A lysine on a strand of the target, a YbjN domain-containing protein from Cytophagales, offers the binder both a backbone to pair with and a charged side chain. No assay stands behind what follows: structures and effects on binding are all model predictions.

Target: MEHNLKYYYDIIENCIHRLGVDPVGCRSKDTEGHWSLKRGDITVWIDVWFIEREERAYFQVVAPIMEIPAGKTTRFYEDLLRLNDQLFGVAFTLYNHWCCLKVIREVNGLDPEEAYNMITRVGNYGIEYLKKLSKKYGDTGSRIDNRGGVAPGT

Starting binder: DDDDDDDDDRARFGEFEIDYDAATADLVARFIEAKGRASSKADRRRSREVRDILREILELLRSGKVRNPSDYFEDEDDLDEFLDLLDELEEEEQ

This is the structural model for those sequences.
Amino acid sequence: MEHNLKYYYDIIENCIHRLGVDPVGCRSKDTEGHWSLKRGDITVWIDVWFIEREERAYFQVVAPIMEIPAGKTTRFYEDLLRLNDQLFGVAFTLYNHWCCLKVIREVNGLDPEEAYNMITRVGNYGIEYLKKLSKKYGDTGSRIDNRGGVAPGT
Amino acid sequence: DDDDDDDDDRARFGEFEIDYDAATADLVARFIEAKGRASSKADRRRSREVRDILREILELLRSGKVRNPSDYFEDEDDLDEFLDLLDELEEEEQ
Repeated sequence: MEHNLKYYYDIIENCIHRLGVDPVGCRSKDTEGHWSLKRGDITVWIDVWFIEREERAYFQVVAPIMEIPAGKTTRFYEDLLRLNDQLFGVAFTLYNHWCCLKVIREVNGLDPEEAYNMITRVGNYGIEYLKKLSKKYGDTGSRIDNRGGVAPGT
Repeated sequence: DDDDDDDDDRARFGEFEIDYDAATADLVARFIEAKGRASSKADRRRSREVRDILREILELLRSGKVRNPSDYFEDEDDLDEFLDLLDELEEEEQ
């Protein structure tokens, strides 16, 4: 069954354009509803897709921040949980041995200002916490190849 | 501690930009697929699709958006052919 998400793709691409970036250059050629941007040393993934189990489409912004440190993992996890209590509209998550910032919502009722704020917030927090967590845990972070990357909803 | 503030993140870390690593990986995947559709190296040299992909990658290299094309190839033979075809394209366009 085909789900028409073009209205929401247009919202996202207008947000990317508003950021001063050409949306065509960010648009994945292999994965509909996927965009990849950079902000400094972090990658920011944007996804819009339909989840059959939920019978709803979702909009997600994810930034991988750093690999989970080899030591001090209990302290690291506690720090992320305490930060989640303080962050606005995003949360730290763990995926494939990476610490990521993530926000996700249904597309229903999404307006362009909300989409823009979700993208910029992940970017802003991403830069901030790459710096702060790398200082505390001594990891310089690795690039992530997004070709086999984040599956929406997983 | 430091006097870091949040007033101008653009000045410190730059702005949002295209993920050129992702864009280049997409172009390389398209190159490999287009190369596989052609029946010979001579056909690949003449392919408009292959040449257009090579030109896009060449522009990324010349602008400094991508440093090392070998990072995007798993198969050495694909990389070698890519480099051969890219060199030929550059020579034709001078």

That lysine is the target's Lys38. The binder's Glu17 pairs with its backbone, while binder Phe16 nestles among target Leu19, Leu37, Arg39, Val44 and Ile119. All mutations are in the binder. Each mutant is compared with the template, the best design so far.

What does F13R+E17V+D26S do to predicted affinity?

Result: It raises it. Ser26 keeps a hydrogen bond to the backbone of target Lys29 and settles against Ser28 through Asp30. The old aspartate lay near target Asp30, so relief of charge repulsion may contribute. Val17 preserves the pairing with target Lys38, while Arg13 gives up the phenylalanine's contacts with target Gly40 and Ile127. This mutant becomes the template.

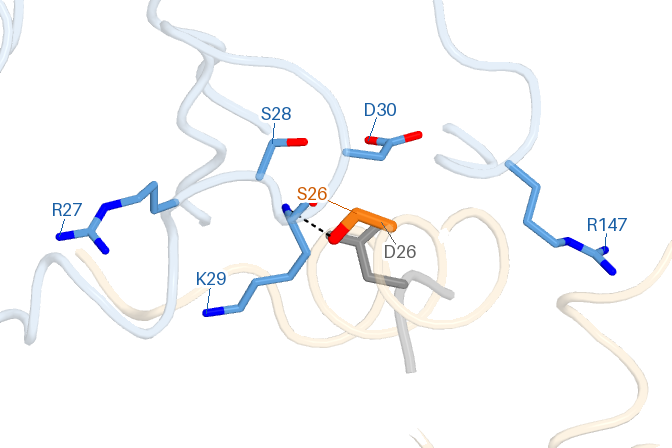
D26S beside target Ser28, Lys29 and Asp30, with the old side chain gray, the new one orange and target residues blue. These views use one predicted model apiece and draw its polar contacts as dashes; the text goes by what most predictions agree on, which may be fewer bonds.

How does E15G+Y72H look for binding?

Result: Very poor; predicted binding deteriorates sharply. Glu15 only grazes target Lys38 and Arg39, much as glycine does, and His72 loses just a faint touch on target Arg147. Binder Arg10 loses a hydrogen bond to target Gly20, but these changes hardly explain so large a fall. Glycine may loosen the loop.

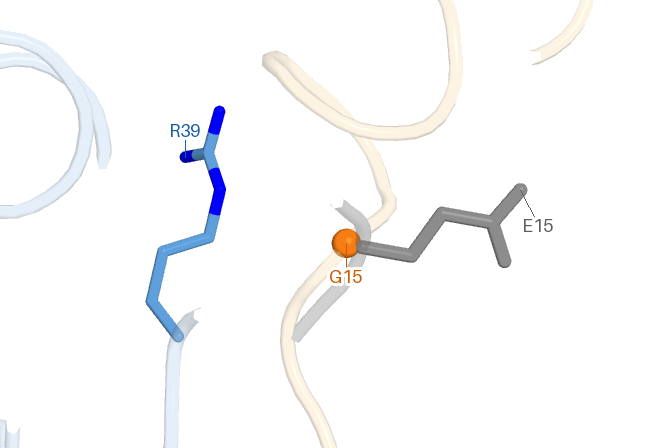
E15G near target Arg39.

Assume D21S+S26K were introduced. Is binding predicted to drop?

Result: Yes, steeply. Asp21 has little contact to lose, but Lys26 forfeits the serine's hydrogen bond to target Lys29. Binder Leu27, Ala29 and Arg30 also come away from that target loop, suggesting that a long side chain at 26 fits poorly.

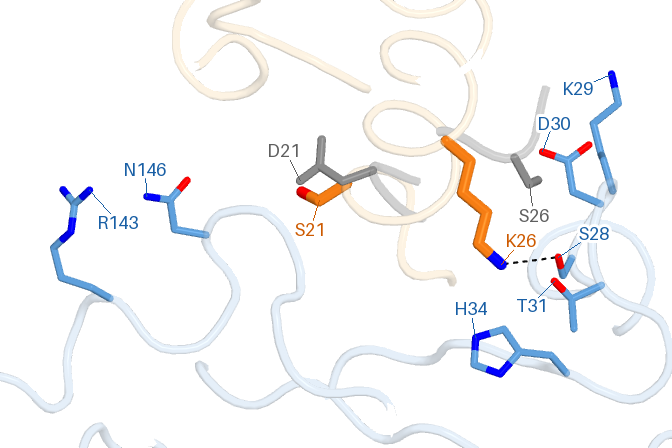
S26K+D21S with target Ser28, Lys29, Asp30 and Asn146.

Should A11R+A23L be avoided?

Result: No, it boosts predicted binding. Ala11 makes no lasting contact, whereas Arg11 reaches target Lys38 and Gly40 and hydrogen-bonds to the latter's backbone. Leu23 rests on target Lys29, which alanine only brushes. These gains apparently outweigh Arg11's like charge beside Lys38 and two lost hydrogen bonds, from binder Arg10 to target Gly20 and from binder Asp19's backbone to target Ser36. This is the new template.

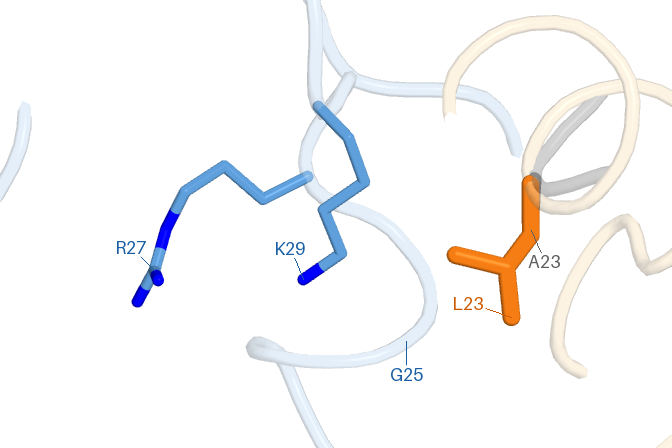
A23L beside target Gly25, Arg27 and Lys29.

What is R11K+R30L+E56Q expected to do to affinity?

Result: It leaves it about unchanged. Lys11 lacks the arginine's hydrogen bond to target Gly40, Leu30 sits more loosely against target Lys29 and Asp30, and Gln56 loses a marginal touch on Lys29. Binder Leu23 gains contact with target Gly25, perhaps compensating. The template stays.

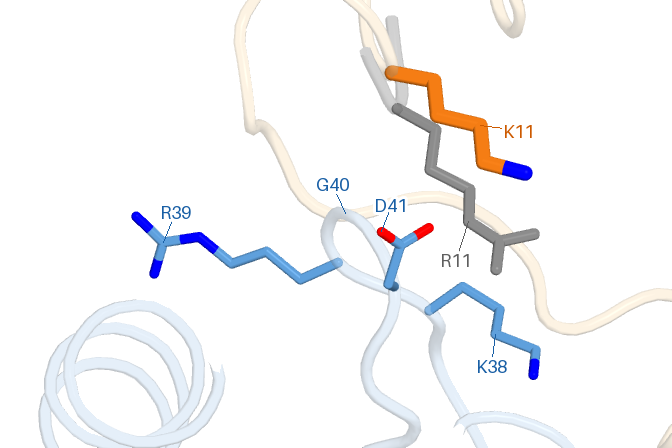
R11K near target Lys38, Gly40 and Asp41.

What is the binding outlook for I18P+D19A+L23I?

Result: Very poor; the model can no longer place the binder reliably. In the template, Ile18 lies on target Gly25, Asp19 hydrogen-bonds to target Ser36, and Leu23 meets target Lys29. Alanine cannot make that side-chain bond, and proline may distort the loop along the target strand.

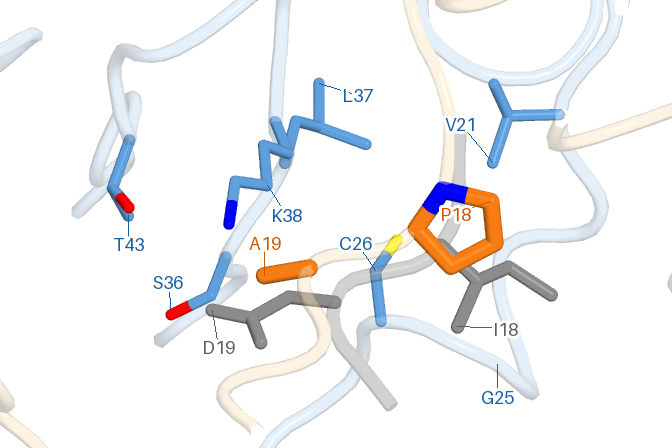
D19A+I18P with target Gly25, Cys26, Ser36 and Lys38.

Suppose R10N+R11M+E15Q+R30E were introduced. Is binding predicted to drop?

Result: Yes, it is. Met11 loses the arginine's hold on target Lys38 and Gly40. Glu30 keeps target Lys29 but leaves Asp30, possibly repelled by its charge. Asn10 sheds only faint contacts, and Gln15 grazes the target as before.

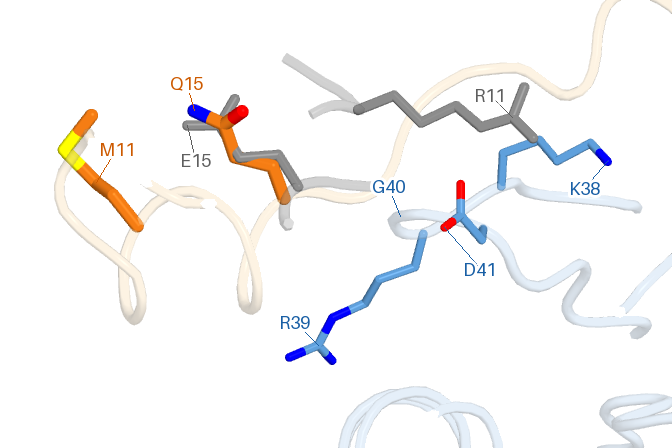
E15Q+R11M near target Lys38, Arg39 and Gly40.

Should R10G+R11V+L27T be avoided?

Result: Yes, predicted binding drops heavily, and the binder shifts position. Gly10 loses faint contacts, Val11 lacks the bond to target Gly40, and Thr27 leaves target Lys29. Binder Leu23 and Ser26 let go of Lys29 too. Shorter side chains on both flanks of the binding loop probably weaken its support.

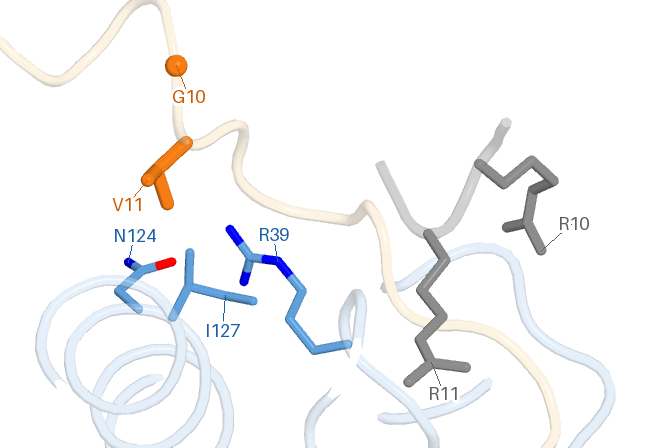
R11V+R10G near target Arg39, Asn124 and Ile127, with the old binder laid onto the new pose.

What does R11S+F16E+D19N+L27D do to modelled affinity?

Result: It lowers it greatly, and no dependable pose emerges. Glutamate would put a charge in the largely hydrophobic pocket that Phe16 fills, a likely heavy cost. The template's contacts from Arg11 to target Gly40, Asp19 to target Ser36 and Leu27 to target Lys29 are also at stake.

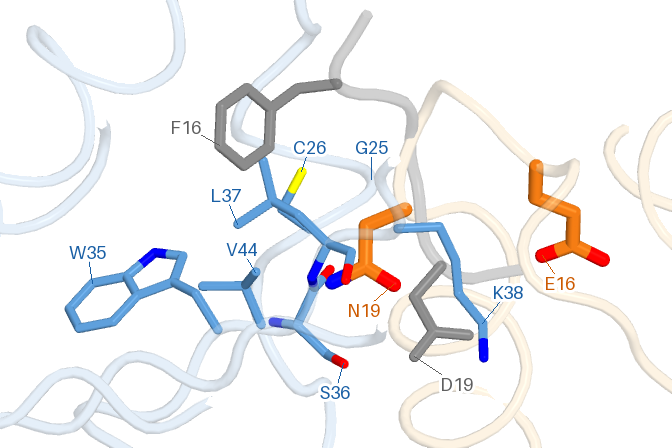
F16E+D19N with target Ser36, Leu37, Lys38 and Val44, the mutant laid onto the template's pose.

How does R11Q+F16M look for binding?

Result: Very poor in the prediction, with the binder's placement uncertain. Methionine is hydrophobic but flexible, and may not replace a flat ring against target Leu37 and Val44. Gln11 also removes the arginine that bonds to target Gly40, so the blame cannot be divided.

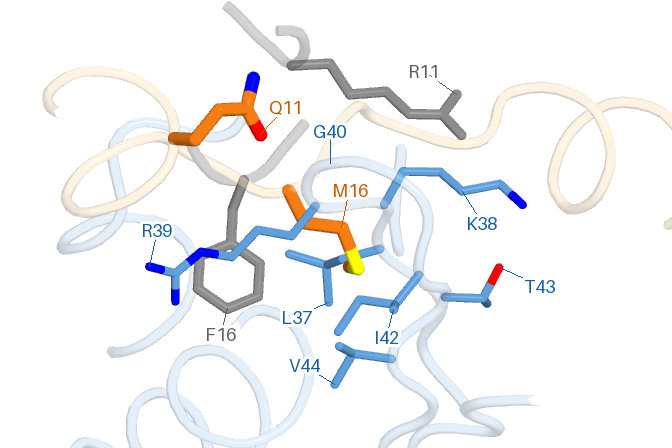
F16M+R11Q with target Leu37, Arg39, Gly40 and Val44, the mutant laid onto the template's pose.

Assume R11K+E15Q+L23F+S26A were introduced. Is binding predicted to drop?

Result: Yes, severely, leaving no trustworthy pose. Lys11 and Gln15 have each appeared in milder outcomes, so suspicion falls on the other two. Phe23 may crowd target Lys29 where leucine fits, and Ala26 removes the hydroxyl from a residue that hydrogen-bonds to that lysine's backbone.

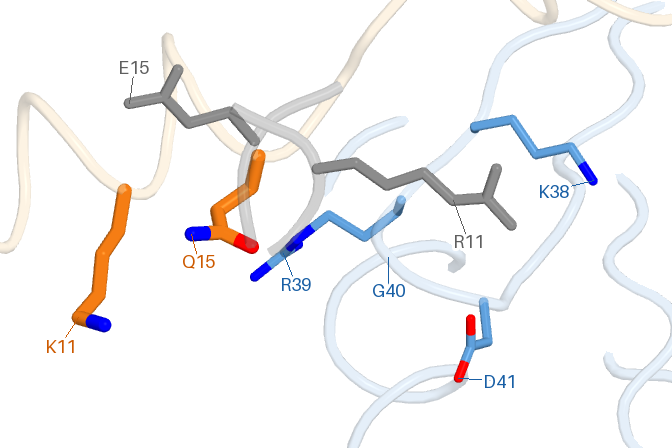
E15Q+R11K near target Lys38, Arg39 and Gly40.

Should E15Q+F16Q+V17H+L27W be avoided?

Result: Yes, predicted binding falls far, and the pose is unresolved. Gln16 offers a polar group to the pocket around target Leu37 and Val44. His17 and Trp27 add bulk where valine meets target Lys38 and leucine meets target Lys29. Any of these could matter more than the lightly engaged position 15.

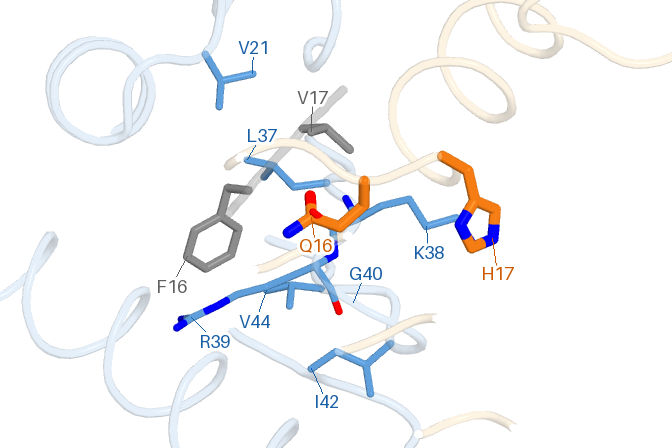
F16Q+V17H with target Leu37, Lys38, Arg39 and Val44, the mutant laid onto the template's pose.

What does D4S+F16W+R30A+S40T do to predicted affinity?

Result: It raises it. Trp16 keeps all the phenylalanine's pocket contacts and adds target Gly123, so the larger ring plausibly fills the space better. Ala30 retains target Lys29 but not Asp30, and positions 4 and 40 remain off the interface. Binder Arg11 gains a salt bridge with target Asp41, and binder Leu23 reaches target Gly25. No single mutation can claim the gain, and the mutant becomes the template.

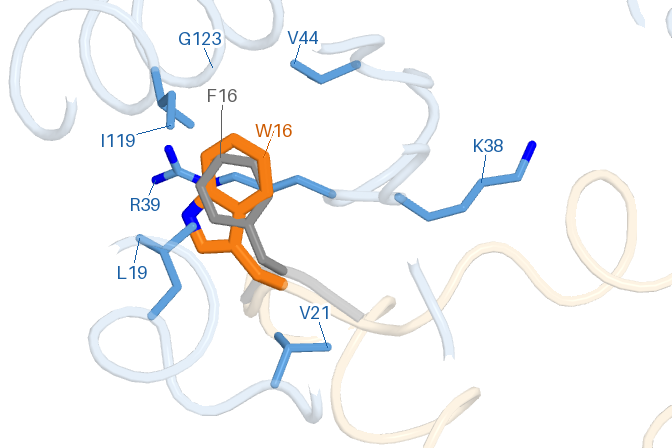
F16W among target Leu19, Arg39, Val44, Ile119 and Gly123.

How does D9E+D21E+D77E look for binding?

Result: Unremarkable, with predicted binding about unchanged. Each mutation lengthens an acidic side chain that has no lasting target contact before or after. The template is kept.

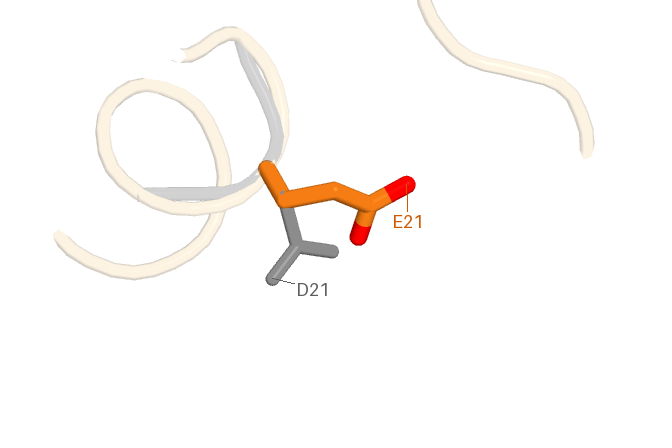
D21E, with no target residue close enough to draw.

Suppose D1G+D21E were introduced. Is binding predicted to drop?

Result: No, it is predicted to stay roughly level. Neither position engages the target steadily with either residue, so the template stands.

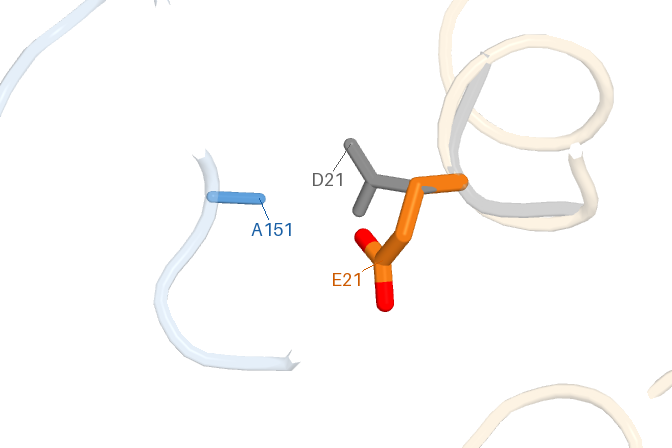
D21E with target Ala151.

The best design is therefore the start with D4S+A11R+F13R+F16W+E17V+A23L+D26S+R30A+S40T. It is predicted to bind far better than the start, with a confidently modelled interface.

Final binder: DDDSDDDDDRRRRGEWVIDYDALTASLVAAFIEAKGRASTKADRRRSREVRDILREILELLRSGKVRNPSDYFEDEDDLDEFLDLLDELEEEEQ

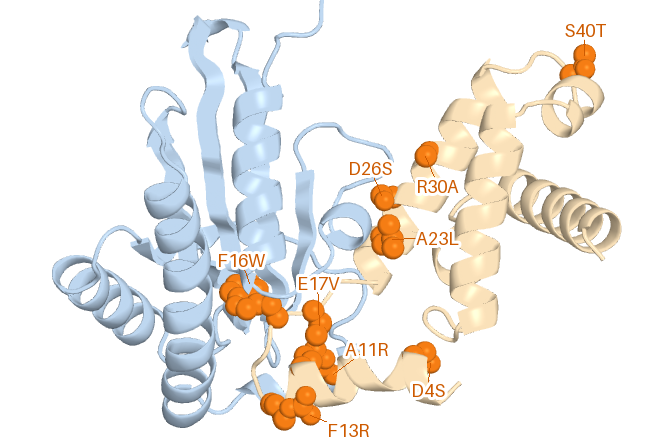
The final complex, target pale blue and binder pale orange, with side chains that differ from the start as orange spheres.

The predictions favor a large aromatic at binder position 16, best seen with tryptophan, in the pocket around target Leu19, Leu37, Val44 and Ile119. Beside it, they favor Val17 pairing with target Lys38, Ile18 on target Gly25, and Asp19 bonding to target Ser36. On one flank, Arg11 reaches target Gly40 and Asp41, though lysine is tolerated in one combination. On the other, leucines at 23 and 27 and a small, neutral Ser26 gather around target Lys29.

Because the mutations come in groups, the warnings are inferences: avoid non-aromatic residues at 16, glycine at 15, proline at 18, and bulky replacements at 23, 26 or 27. Conservative changes away from the interface are predicted to do little.